# A minibinder against the methionine loop of a prevent-host-death antitoxin

A methionine sits in a loop between two strands, flanked by a proline and a threonine. It is the landmark of this site on the target, a type II toxin-antitoxin system prevent-host-death family antitoxin from Gemmatimonadota. The binder is a helical miniprotein of 74 residues. All structures and effects on binding described here are computed predictions, not laboratory measurements.

Target sequence: MTSFRWTSERLDQLESATRRGLRIALSRRGNEFVVVAIRVTSVDQHDALIGRLPMTGEDLVFRLDEVDGFQVIE

Starting binder: PPLFAKGQNIVRAVYRAFGVDESIIDEVIREAIEAGPRSNEDVLKAATRISLEKGYVTQNRLDVIYRAMKKALA

The predicted pose of the binder on its target:
Amino acid sequence: MTSFRWTSERLDQLESATRRGLRIALSRRGNEFVVVAIRVTSVDQHDALIGRLPMTGEDLVFRLDEVDGFQVIE
Amino acid sequence: PPLFAKGQNIVRAVYRAFGVDESIIDEVIREAIEAGPRSNEDVLKAATRISLEKGYVTQNRLDVIYRAMKKALA
């Protein structure tokens, strides 16, 4: 089992994806999501990604410490 | 009458058609209403988000389900 870690490279990719409005695939506690990367912000003193579901336009909050998989979708 | 009954009925009918278990449908509808929807469409969106967040339905299946629900609402 490979442990996921937020490296500097992954954080740079995430920030770039938010600026470019790209979709990302991420896994949170084993559940997979595809969202538009909106921004990284602080929620209840935790770094979090705001991701938007393409089909509904609803925003989801992903605490970065709960993410166990990440890939930018070009 | 139930709050946004049309939205609730659409969620129930379409989820059943896609083989979602009745106990899951009941939970999803209850939580969708508790989320404070402001319209029938909000009920559909909330049901989709809750189903995805809890891992009850894959995002690919939810894309198809949501489109069917939106068609029924129109």

At the outset, the binder's Thr48, Asp63 and Tyr66 surround that methionine, Met55. Its Lys45 and Gln59 hydrogen-bond to the target backbone, while its Arg49, Leu52 and Glu53 lie against the neighboring strands. Each round mutates the incumbent, the best design so far.

## The strands and the loop beside them

Round 1 changes Arg49 to His and Gln59 to Phe, and the predicted complex is far looser than with the starting design. Arg49, on helix 3, forms a salt bridge with target Glu58, which a shorter, mostly neutral histidine is unlikely to keep. Gln59, on helix 4, hydrogen-bonds to the backbone of target Val34, something a phenyl ring cannot do. The variant has no reliable pose, so both explanations are inferences.

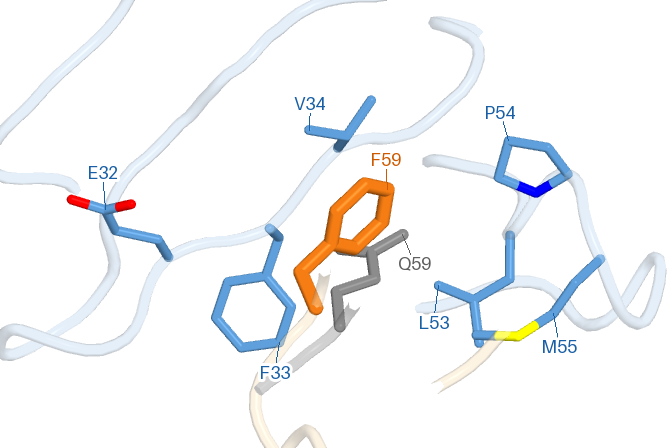
Gln59 to Phe, overlaid on the earlier pose near target Phe33, Val34 and Met55, with the old side chain gray, the new one orange and target residues blue. The close-ups each come from a single predicted structure, whose polar contacts are dashed; some don't hold up in repeat predictions, and the text doesn't count them.

Round 2, Glu53 to Leu with Tyr66 to Phe, is predicted to stabilize the complex. On helix 3, the glutamate touches only target Leu60, whereas the leucine reaches both Phe33 and Leu60, plausibly a better match for two nonpolar side chains. On helix 4, Phe66 keeps the tyrosine's contacts with target Met55 and Thr56. Binder Gln59 gains packing against Met55 as Asp63 loses it, and Arg49 stops packing on target Glu58 but retains the salt bridge. The credit cannot be divided, and both mutations carry forward.

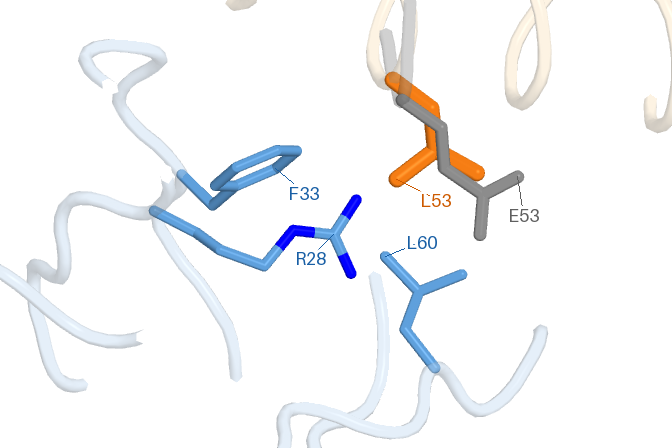
Glu53 to Leu beside target Arg28, Phe33 and Leu60.

In round 3, Ile50 to Val, Arg61 to Glu and Phe66 to Tyr are together computed to be strongly unfavorable for binding. Neither Ile50 on helix 3 nor Arg61 on helix 4 steadily touches the target, and tyrosine at 66 packs against target Met55 and Thr56 in the starting design. The contacts therefore do not explain why this variant fails to dock convincingly. The incumbent stays.

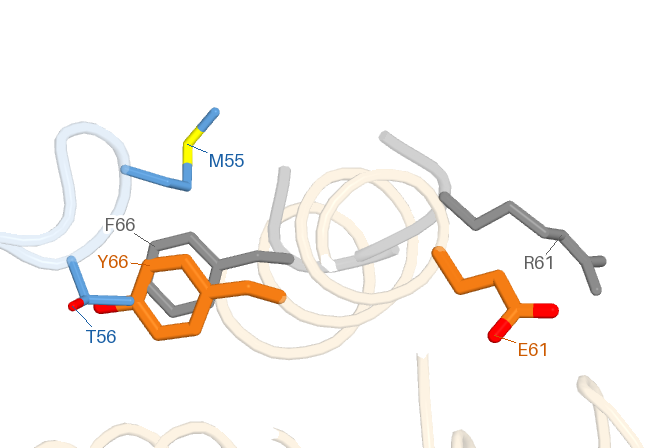
Phe66 to Tyr and Arg61 to Glu, with target Met55 and Thr56.

Round 4 brings Gly55 to Thr and Phe66 to Trp, and the modelled interface is much worse than the incumbent's. Binder Gly55 lies in a loop and only grazes target Asn31, while Phe66 rests on target Met55 and Thr56. Threonine may strain a turn that suits glycine, or the indole may be too bulky, but there is no dependable pose to distinguish these possibilities.

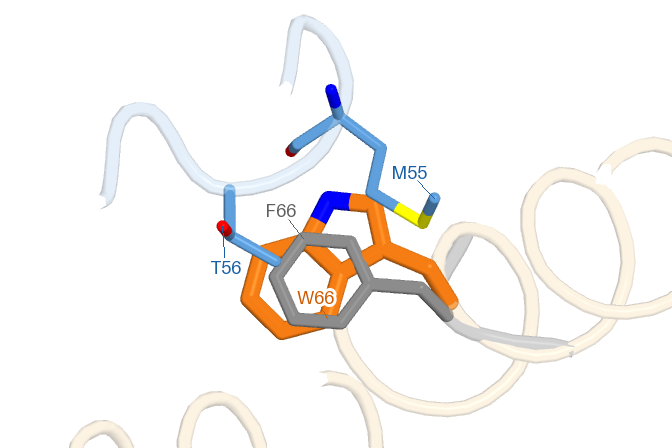
Phe66 to Trp, superimposed on the earlier pose by target Met55 and Thr56.

## Where helix 3 faces the methionine loop

With Tyr15 to Phe and Thr48 to Glu in round 5, the complex is expected to be far looser. Tyr15, on helix 1, has no lasting target contact, but Thr48, on helix 3, packs against target Met55 and Thr56. The variant cannot be placed with confidence. The cost of burying a carboxylate against methionine is one plausible cause.

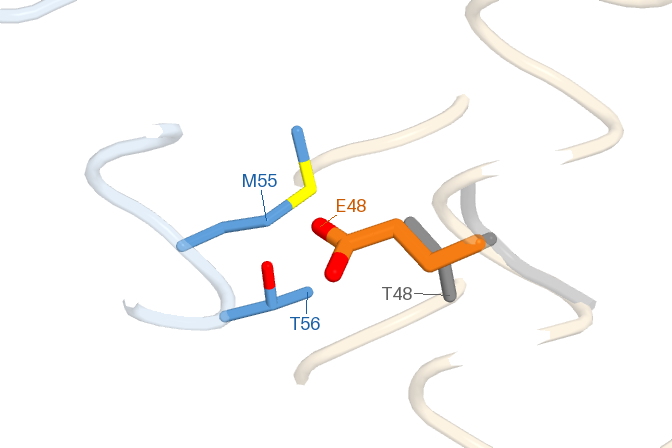
Thr48 to Glu, laid onto the earlier pose by target Met55 and Thr56.

Round 6 combines Thr48 to His, Gly55 to Ser and Asp63 to Leu, and is predicted to destabilize the complex severely. Of the three original residues, only Thr48 packs against the target; Gly55 brushes target Asn31, and Asp63, on helix 4, brushes target Met55. No clear binding mode emerges. A polar imidazole may fit poorly at 48, although the binder also loses its loop glycine again.

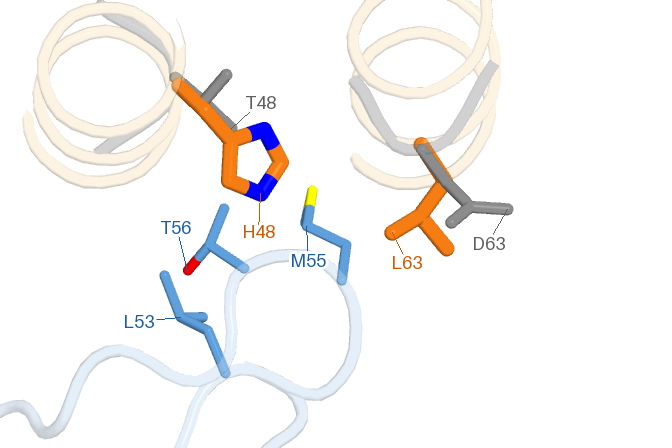
Thr48 to His and Asp63 to Leu on the earlier pose, with target Leu53, Met55 and Thr56.

Round 7, with Arg49 to Lys, Leu52 to Gln and Gln59 to Phe, is modelled as highly unfavorable for binding. In the incumbent, Leu52 on helix 3 lies against target Phe33 and Leu53, an oily surface that would probably suit an amide poorly. Lysine keeps the charge facing target Glu58 but changes its geometry, and phenylalanine again removes the side chain that bonds to target Val34. With no trustworthy pose, any of the three could be responsible.

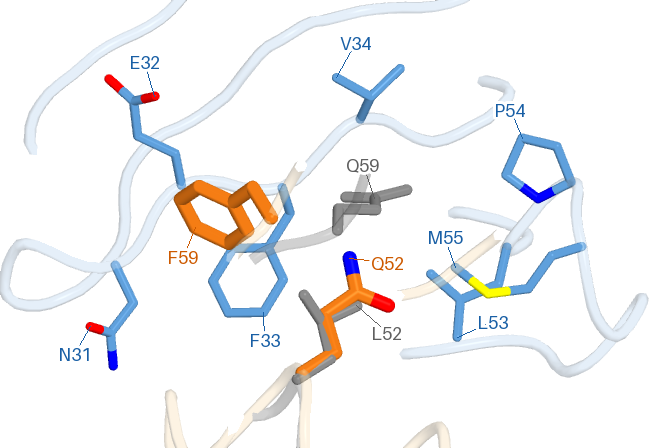
Gln59 to Phe and Leu52 to Gln, overlaid on the earlier pose near target Phe33, Val34 and Leu53.

Round 8 introduces Asn9 to Glu, Ala17 to Lys and Thr48 to Tyr, and the predicted interface is far better than the incumbent's. Tyr48 keeps the threonine's contacts with target Met55 and Thr56 and extends to target Leu53, which binder Leu52 gives up. Packing around Met55 also shifts, with binder Asp63 and Arg67 engaging it as Gln59 and Leu62 let go.

Tyrosine's long, broad ring may span loop and strand in a way that threonine, glutamate and histidine cannot. Positions 9 and 17, on helix 1, make no steady target contact before or after, but an indirect contribution remains possible. All three mutations enter the new incumbent.

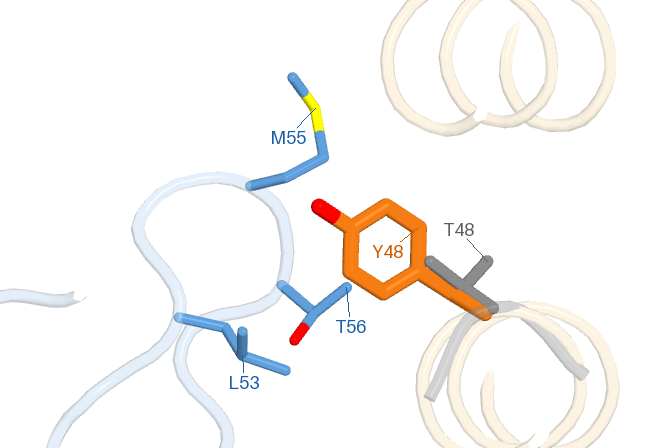
Thr48 to Tyr beside target Leu53, Met55 and Thr56.

## Around target Phe33 and Val34

Round 9 changes Gln59 to Met and Phe66 to Ile, giving a computed complex much looser than the incumbent's. Methionine is about as long as glutamine but lacks the amide that bonds to the backbone of target Val34. Isoleucine replaces the flat ring on target Met55 and Thr56 with a shorter, branched group. Either change could explain why the variant finds no settled position.

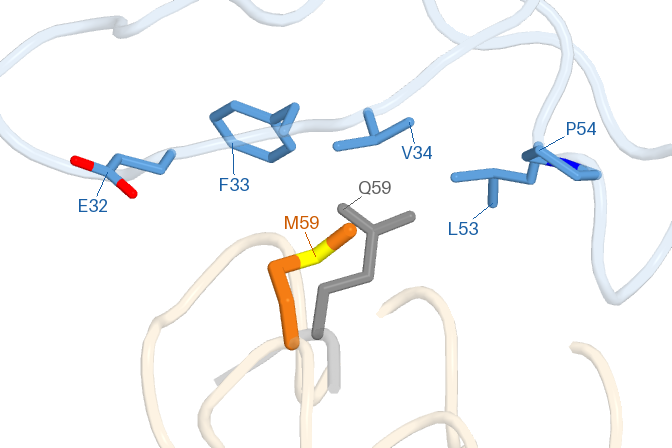
Gln59 to Met, superimposed on the earlier pose near target Glu32, Phe33 and Val34.

In round 10, Ala46 to Val with Leu52 to Met is expected to destabilize the complex greatly. Val46, on helix 3, has no steady target contact, like the alanine before it. Met52 keeps the leucine's contact with target Phe33 and even adds target Leu53. However, binder Asp42 now lies close to target Glu58, and repulsion between the two may contribute. Added contact alone does not make a better design, and the pair is dropped.

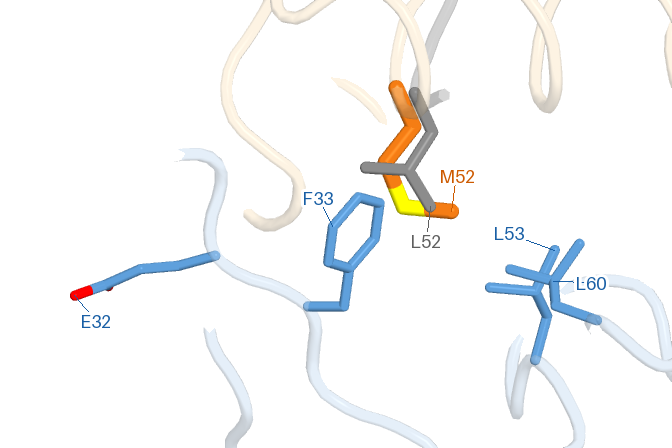
Leu52 to Met among target Glu32, Phe33, Leu53 and Leu60.

Round 11, Leu52 to Lys with Lys54 to Tyr, is predicted to be very unfavorable for binding. Lys54, at the end of helix 3, only skims target Asn31, whereas Leu52 sits against target Phe33. The variant has no credible pose. A charge on that hydrophobic patch is the natural suspect, though it is not tested alone.

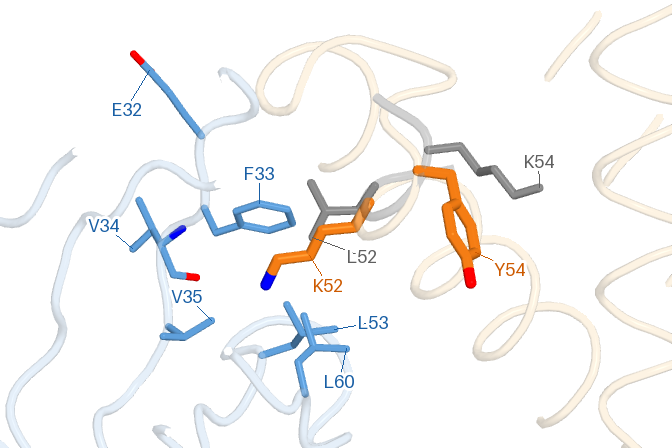
Leu52 to Lys and Lys54 to Tyr on the earlier pose, near target Phe33, Leu53 and Leu60.

For round 12, Arg49 to Pro and Leu52 to Tyr, the computed interface is far poorer than the incumbent's. Proline cannot supply arginine's salt bridge to target Glu58, is unlikely to reach target Leu60, and tends to break helices. Tyrosine may also crowd target Phe33 where leucine fits. No reliable docking is available to check either idea.

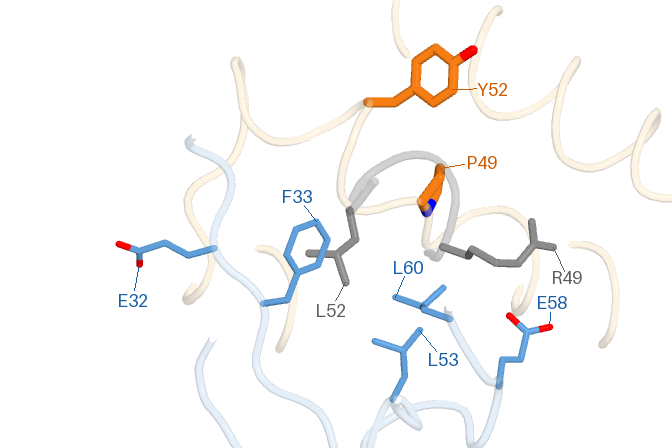
Arg49 to Pro and Leu52 to Tyr, overlaid on the earlier pose near target Phe33, Glu58 and Leu60.

Round 13 takes binder Leu53 to His and Arg67 to Trp, and the modelled complex is much looser. His53 hydrogen-bonds to target Arg28 and makes a backbone hydrogen bond with target Asn31, but the leucine's packing on Phe33 and Leu60 is gone. On helix 4, Trp67 loses the arginine's contact with target Met55. The new bonds apparently do not repay the lost packing, even though binder Leu52 regains target Leu53. Neither mutation is kept.

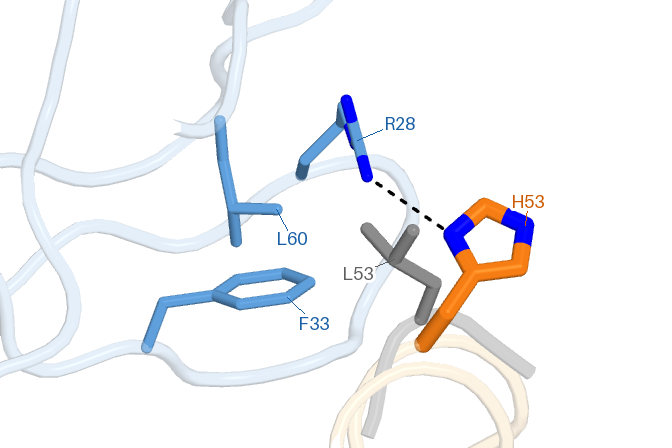
Binder Leu53 to His beside target Arg28, Phe33 and Leu60.

## Along target Thr56, Glu58 and Leu60

Round 14 makes Arg49 to Lys, Leu52 to Met and Phe66 to Leu, which are predicted to destabilize the complex sharply. Each swap looks conservative, yet together they alter the partners of target Glu58, Phe33 and Met55, and no convincing pose survives. This suggests that shape matters here as well as charge and hydrophobicity.

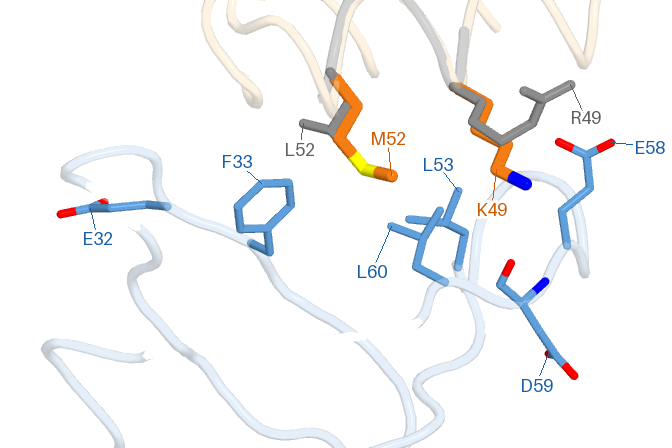
Arg49 to Lys and Leu52 to Met, laid onto the earlier pose near target Phe33, Leu53, Glu58 and Leu60.

In round 15, Lys45 to Gln, Phe66 to Glu and Arg67 to Leu are expected to be strongly unfavorable for binding. Lys45, on helix 3, hydrogen-bonds to the backbone of target Thr56 and lies along Thr56 and Glu58, while binder Phe66 and Arg67 both touch target Met55. The variant's placement is uncertain. Removing two positive charges and adding a negative one probably suits this nonpolar loop and its acidic neighbor poorly.

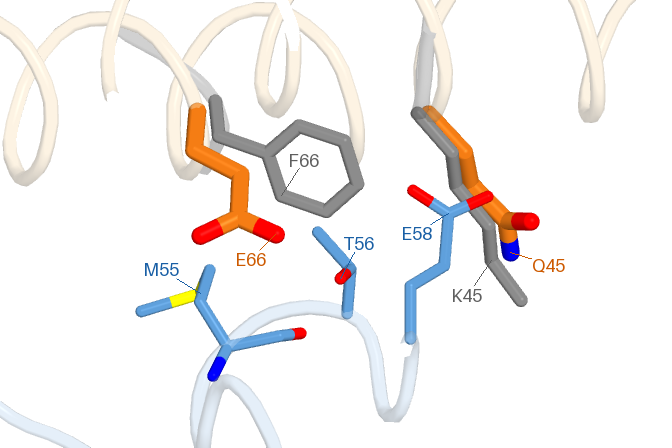
Phe66 to Glu and Lys45 to Gln on the earlier pose, with target Met55, Thr56 and Glu58.

Round 16 changes Tyr48 to Ala and Arg49 to Ser, and the predicted interface is far worse than the incumbent's. Alanine is presumably too small to cover target Leu53, Met55 and Thr56 as the ring does, and serine has neither arginine's charge for target Glu58 nor its reach toward Leu60. No well-defined pose results, and the incumbent stays.

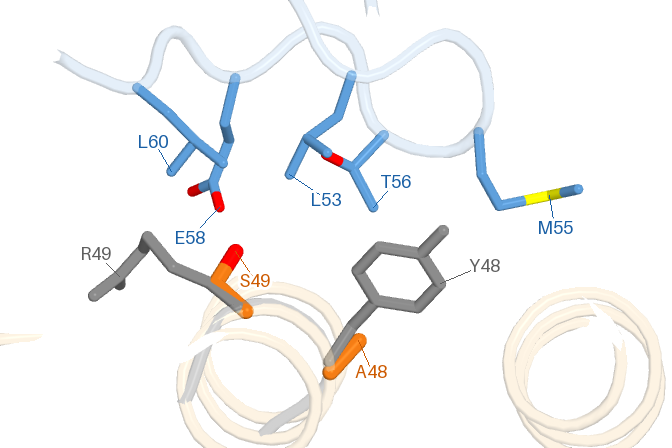
Arg49 to Ser and Tyr48 to Ala, overlaid on the earlier pose near target Leu53, Met55, Thr56, Glu58 and Leu60.

## The whole interface

The best design is the one from round 8, with a confidently modelled interface and far better predicted binding than the start. It carries Glu53 to Leu and Tyr66 to Phe from round 2, plus Asn9 to Glu, Ala17 to Lys and Thr48 to Tyr.

Final binder: PPLFAKGQEIVRAVYRKFGVDESIIDEVIREAIEAGPRSNEDVLKAAYRISLLKGYVTQNRLDVIFRAMKKALA

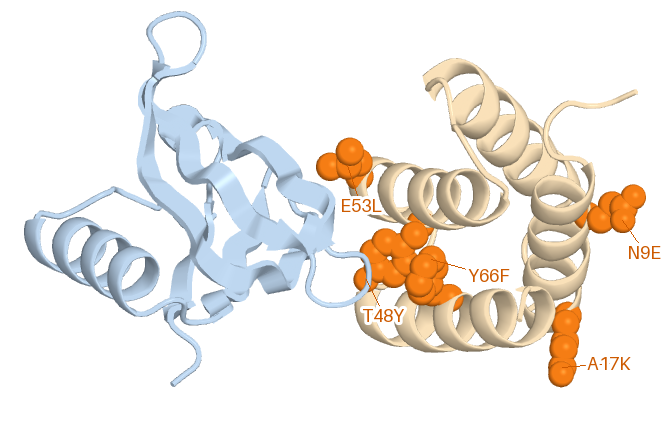
The final complex, with the target pale blue, the binder pale orange and side chains that differ from the start as orange spheres.

The predictions favor a binder that covers the target's methionine loop with aromatic rings and the adjacent strands with leucines. On the binder, that means Tyr48 and Phe66 against target Met55 and Thr56, with Asp63 and Arg67 alongside, and Leu52 and Leu53 against target Phe33, the latter also reaching Leu60. The favored design keeps its polar anchors too: Lys45 to the backbone of target Thr56, Arg49 to target Glu58, and Gln59 to the backbone of target Val34.

Because every round changes several residues, the cautions at single positions are inferences. The predictions argue against charged side chains at binder positions 48, 52, 53 and 66, against shrinking Tyr48, and against trading hydrophobic packing for hydrogen bonds. They also lean toward keeping the binder's loop Gly55, and give no support to even conservative substitutes for Arg49 or Leu52.